Biochemist: The target is a sensor histidine kinase from Microbacteriaceae, possibly just one domain of it.

Target sequence: SSALRFIRELAPPSLDAWLAAPLGRLSAQWRREGLRIDVAVPPLESPLPMDVQTALLRIAQGAVANVAQHADASVVEIGLAVTAAHATLTVRDDGMGFDPARVGADASASDSFGLRAMAQRVEQLGGSLDVDSAPGRGTTITAILEVEP

Starting minibinder sequence: GLYLYRIIPDENGNVRVEKLFELDSSKLFREAANVAFQIWAALSRGDISPLEKDYSPELLRAVIEVLRNMFSSDFAKEVVKKLEEKLKEVESQ

Structural biologist: All the structures, and every verdict on whether a swap strengthens, weakens or preserves binding, are computed rather than measured.

Biochemist: The first step makes Leu23Tyr/Phe71Ser in the binder. What do those residues touch?

Structural biologist: Both sit in loops. Leu23 has no steady contact, while Phe71 rests on target Asp38, Ala40 and Glu77. The pair comes out far behind in the prediction, with no reliable pose. Serine probably leaves the ring's patch bare, though either swap could be responsible. The starting design remains the template, our best design so far.

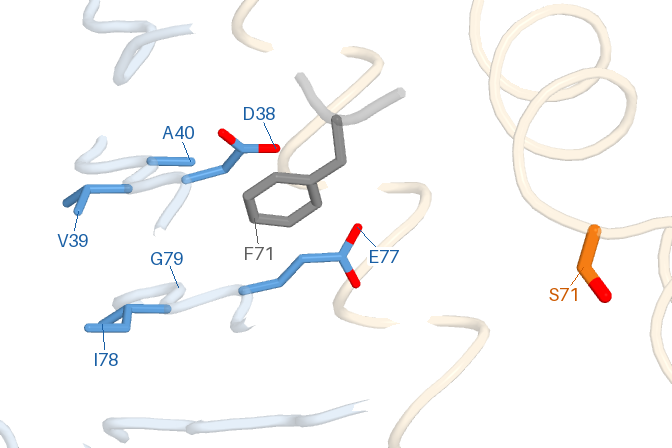
Binder Phe71Ser laid onto the earlier pose near target Asp38, Ala40 and Glu77, with the old side chain gray, the new one orange and target residues blue. The close-ups each come from a single predicted structure, whose polar contacts are dashed; only those that persist from model to model count as bonds in the text.

Biochemist: What about Pro9Val/Asn34Leu/Phe75Glu?

Structural biologist: Pro9, in the binder's first strand, meets target Ser27 and Ala28. Asn34, in its first helix, grazes target Pro42 and Val82, and Phe75, in its fourth, lies against target Arg92. The set is predicted to be strongly deleterious. The binder cannot be placed confidently, so contacts don't identify a culprit.

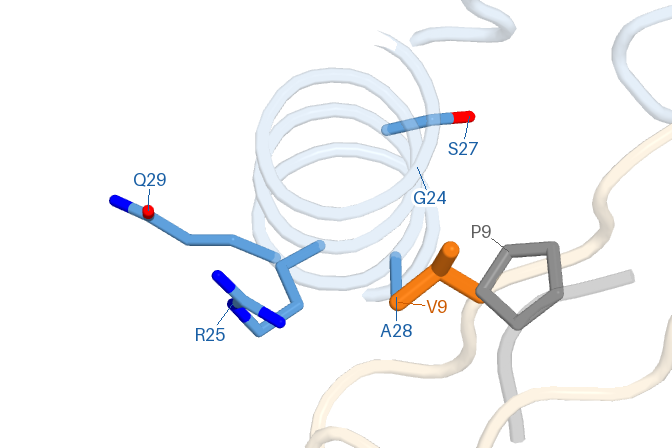
Binder Pro9Val laid onto the earlier pose near target Ser27 and Ala28.

Biochemist: And Asn34Gln alone, at that light contact with target Pro42 and Val82?

Structural biologist: It is predicted to be neutral, so the template stands. The longer amide also brushes target Pro43, but apparently stays too peripheral to matter.

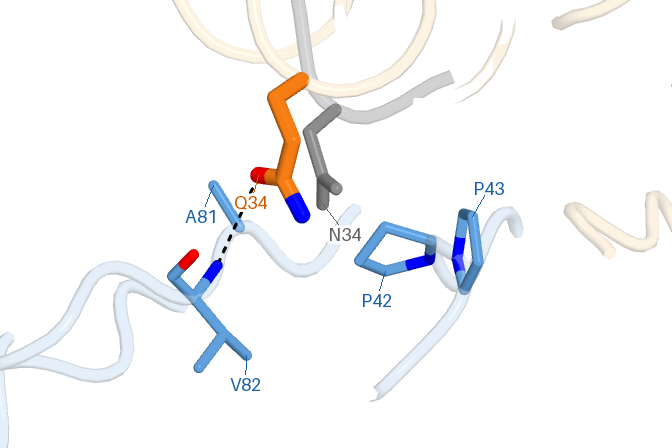
Binder Asn34Gln beside target Pro42, Pro43 and Val82.

Biochemist: What happens with Phe71Met?

Structural biologist: This replaces only the ring lying on target Asp38, Ala40 and Glu77. It falls far behind in the prediction, and no trustworthy pose emerges. Methionine is hydrophobic but flexible, which suggests that this patch needs a broad, rigid face as well.

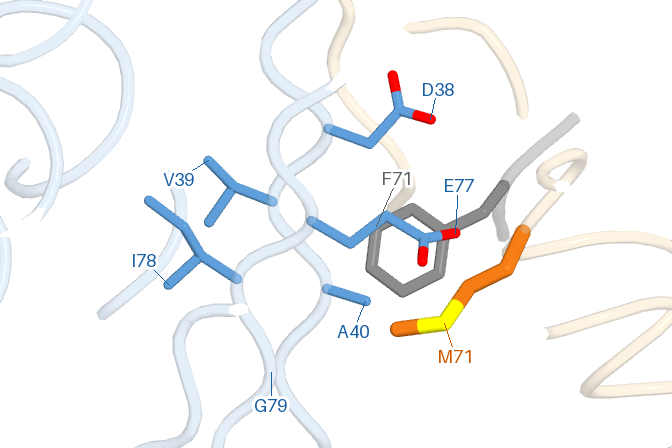
Binder Phe71Met with target Asp38, Ala40 and Glu77.

Biochemist: Next is Tyr3Phe/Leu20Asp/Phe37Asp.

Structural biologist: In the binder's strands, Tyr3 skims target Ile7 and Glu9, and Leu20 contacts target Leu4. From the first helix, Phe37 covers target Ala40, Val41, Pro42 and Ala81. The predicted effect is severely deleterious, leaving the pose uncertain. Putting carboxylates into two nonpolar contacts is plausibly costly, but their effects aren't separated.

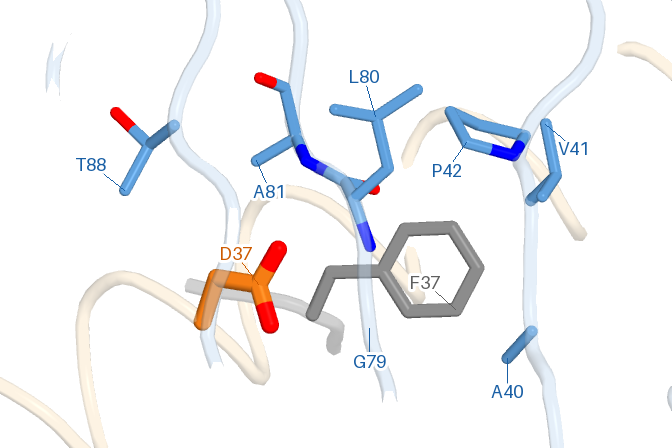
Binder Phe37Asp laid onto the earlier pose near target Ala40, Val41, Pro42 and Ala81.

Biochemist: How does Phe37Ile fare on that same nonpolar patch?

Structural biologist: It comes out far ahead in the prediction and becomes the template. Ile37 keeps the ring's partners and adds target Gly79, so a compact, branched side chain may fit these small residues better. Elsewhere, binder Gly1 and Tyr3 pick up target Leu10.

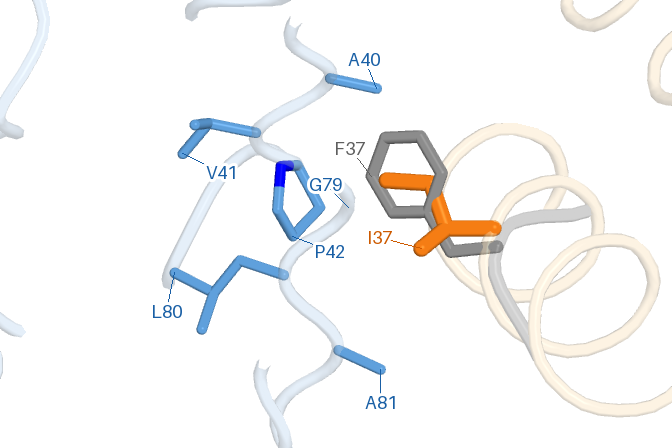
Binder Phe37Ile with target Ala40, Pro42, Gly79 and Ala81.

Biochemist: On that template, what does Phe71His do?

Structural biologist: Binder Phe71 now spans target Asp38, Val39, Ala40, Glu77 and Ile78. Histidine comes out behind in the prediction. The pose shifts, and of those partners it keeps only the two acids. Its smaller, polar ring seems a poor match for the nonpolar part of the patch.

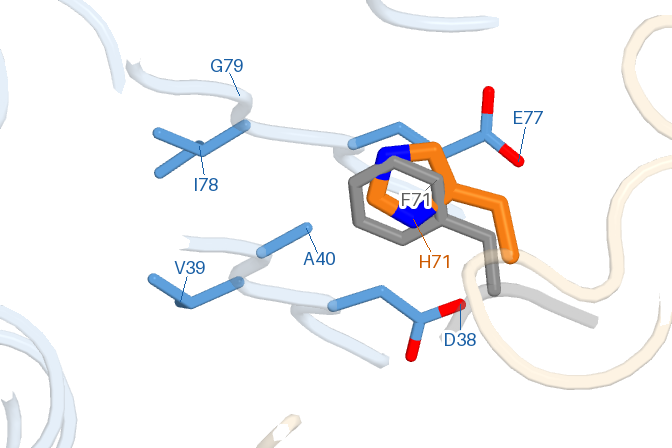
Binder Phe71His with target Asp38, Ala40, Glu77 and Ile78.

Biochemist: What about Leu2Phe/Ile37Phe/Met70Phe?

Structural biologist: Leu2, in the first strand, lies along target Ile7, Arg8 and Glu9. Ile37 holds its patch, and Met70, in the third helix, touches target Ala40. Together the swaps are predicted to be deleterious. In a shifted pose, binder Phe2 covers target Ala40 through Pro43, while Phe37 and Phe70 reach only target Ala40. The rings may be competing for one surface.

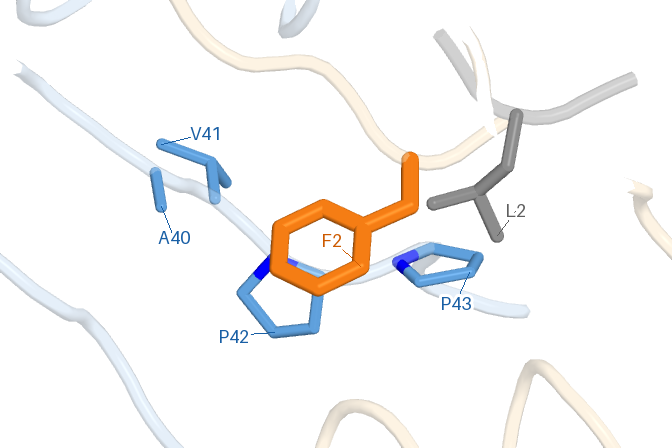
Binder Leu2Phe near target Ala40 through Pro43, with the old binder laid onto the new pose.

Biochemist: And Leu4Phe/Pro9Ile/Glu22Val?

Structural biologist: All lie in the binder's strands. Leu4 contacts target Phe6 and Ile7, Pro9 meets target Ala28, and Glu22 has no steady partner. This combination is predicted to be beneficial and is carried forward as the template. The pose changes: Phe4 sits on target Ala40, and Ile9 touches target Leu23 and Trp30 and forms a backbone hydrogen bond with target Leu35. Val22 still lacks a partner.

Binder Tyr3 and Tyr5 also move their backbone bonds from target Arg8 and Phe6 to target Val41 and Val39. Replacing proline frees a backbone NH, which could favor this new strand pairing, but no swap is tested alone.

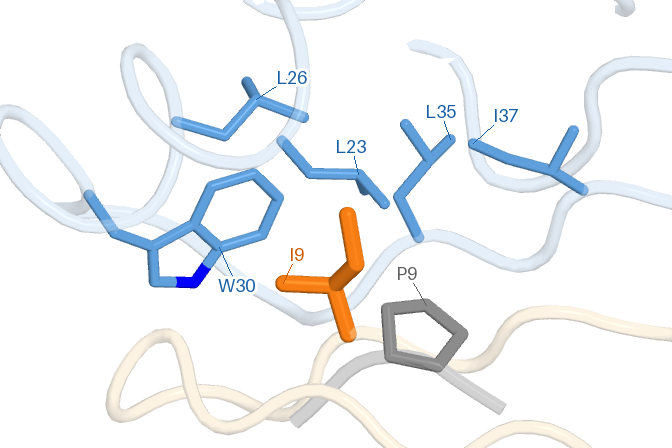
Binder Pro9Ile near target Leu23, Trp30 and Leu35, with the old binder laid onto the new pose.

Biochemist: The next step is Tyr3Phe/Arg6Val/Phe71Gln.

Structural biologist: Tyr3 has that backbone bond to target Val41, Arg6 on the same strand forms a salt bridge with target Asp38, and Phe71 occupies its usual patch. The variant lands far behind in the prediction, without a dependable pose. Losing both the salt bridge and the ring at binder position 71 is a likely cause.

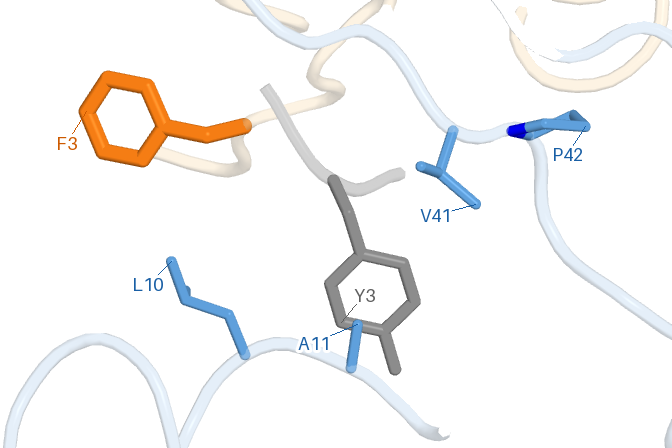
Binder Tyr3Phe laid onto the earlier pose near target Leu10, Ala11, Val41 and Pro42.

Biochemist: How about Arg6Tyr/Ser73Phe?

Structural biologist: Besides its salt bridge, Arg6 lies against the like-charged target Arg36. Loop residue Ser73 hydrogen-bonds to target Glu77. The swaps are predicted to be highly deleterious. Tyr6 hydrogen-bonds to target Arg36 but cannot make the salt bridge, and Phe73 merely leans on target Glu77. The pose shifts, and binder Ile9 loses its backbone bond. The new contacts apparently don't repay the lost polar ones.

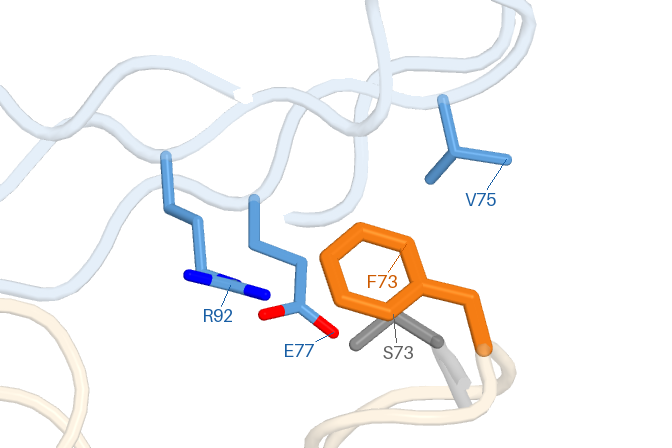
Binder Ser73Phe with target Val75, Glu77 and Arg92.

Biochemist: What comes of Phe71His/Ser72Tyr?

Structural biologist: Phe71 covers target Asp38, Ala40, Glu77 and Ile78, and its neighbor Ser72 hydrogen-bonds to target Arg36 and Asp38. The prediction puts this pair far behind. The binder shifts, and histidine again keeps only the acids. Tyr72 rests on target Arg36 and retains the backbone bond to target Asp38, but serine's side-chain bonds are gone. Both losses may contribute.

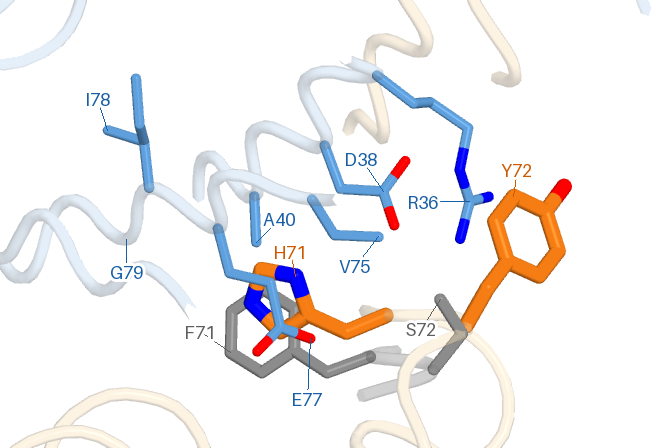
Binder Phe71His/Ser72Tyr with target Arg36, Asp38, Ala40 and Glu77.

Biochemist: And Tyr5Pro/Lys19Leu/Ser72Glu?

Structural biologist: Tyr5 contacts target Ala11, Leu15 and Val39, second-strand Lys19 grazes target Phe6 and Leu10, and Ser72 makes the bonds just described. The result is about level in the prediction, so the template is unchanged. Pro5 keeps a backbone bond to target Val39 and meets target Asp16 and Ala20. Leu19 settles on target Leu10 and Ala11, while Glu72 loses serine's hydrogen bonds. Gains and losses may cancel.

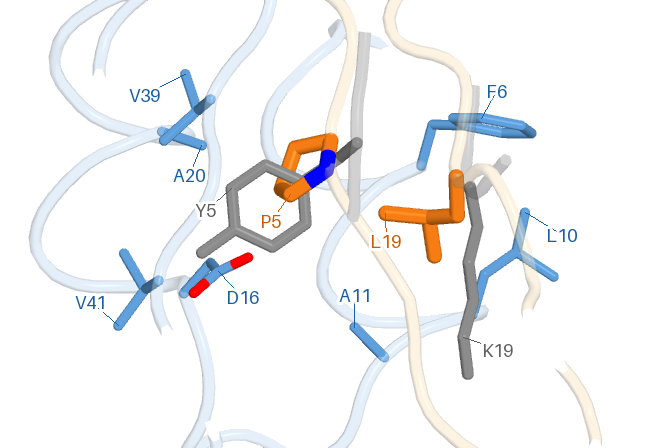
Binder Tyr5Pro/Lys19Leu with target Leu10, Ala11, Asp16, Ala20 and Val39.

Biochemist: What does Tyr3Met/Asp10Val do?

Structural biologist: Both first-strand residues make hydrogen bonds involving backbone, Tyr3 to target Val41 and Asp10 to target Trp30. The pair is predicted to be neutral and isn't kept. In a shifted pose, Met3 only brushes target Val41, and Val10 target Glu33. Binder Tyr5 gains target Ala17 and Ala20, perhaps compensating.

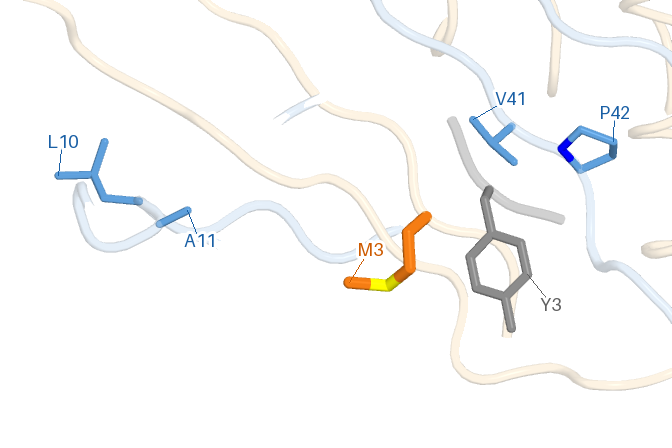
Binder Tyr3Met with target Leu10, Ala11, Val41 and Pro42.

Biochemist: What about Phe21Ser/Ala76Thr?

Structural biologist: Phe21, in the second strand, has no stable target contact, and Ala76, in the fourth helix, just reaches target Glu77. The pair comes out ahead in the prediction and becomes the template. The pose adjusts, with Ser21 pairing backbone to backbone with target Ile7, and Thr76 hydrogen-bonding to target Glu77. A hydroxyl suits that carboxylate, and shedding the ring may let the strand approach, though the credit can't be divided.

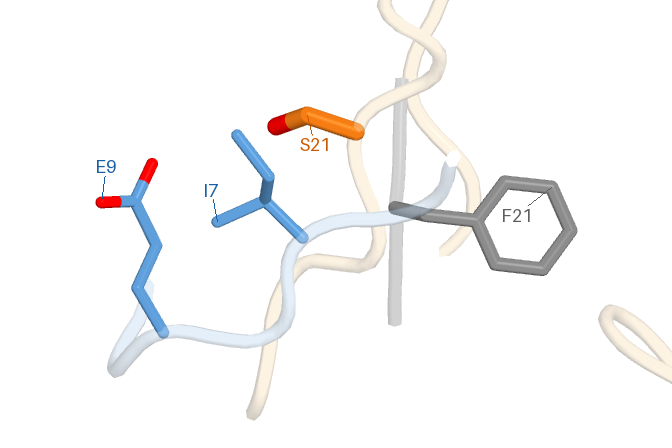
Binder Phe21Ser near target Ile7 and Glu9, with the old binder laid onto the new pose.

Biochemist: Which design is best overall?

Structural biologist: This one, carrying Leu4Phe/Pro9Ile/Phe21Ser/Glu22Val/Phe37Ile/Ala76Thr. It finishes far ahead of the start in the prediction, with a confidently modelled interface.

Final sequence: GLYFYRIIIDENGNVRVEKLSVLDSSKLFREAANVAIQIWAALSRGDISPLEKDYSPELLRAVIEVLRNMFSSDFTKEVVKKLEEKLKEVESQ

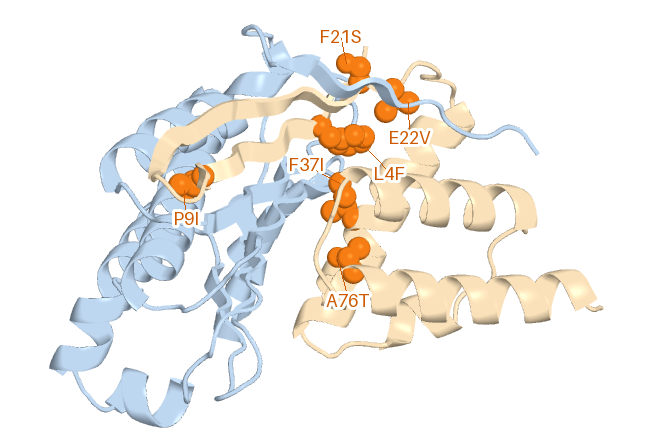
The whole final complex, with the target pale blue, the binder pale orange and side chains that differ from the start as orange spheres.

Biochemist: So what does this target want from a binder?

Structural biologist: The predictions favor isoleucine at binder position 37, against target Ala40, Pro42 and Gly79, and phenylalanine at 71, across target Asp38, Ala40, Glu77 and Ile78. Single swaps support both.

From combined swaps, they more tentatively favor binder Arg6 opposite target Asp38, and small hydroxyl side chains at 73 and 76 around target Glu77. They also favor binder strands that pair with the target's backbone, the first along target Gly34 to Val39 and the second along target Ile7 to Ala11, with hydrophobic residues at binder positions 4 and 9 and serine at 21.

They argue against smaller or more flexible replacements for binder Phe71 and, less certainly, against aspartate at 20 and 37, bulky rings at 72 and 73, and crowding extra aromatics around target Ala40.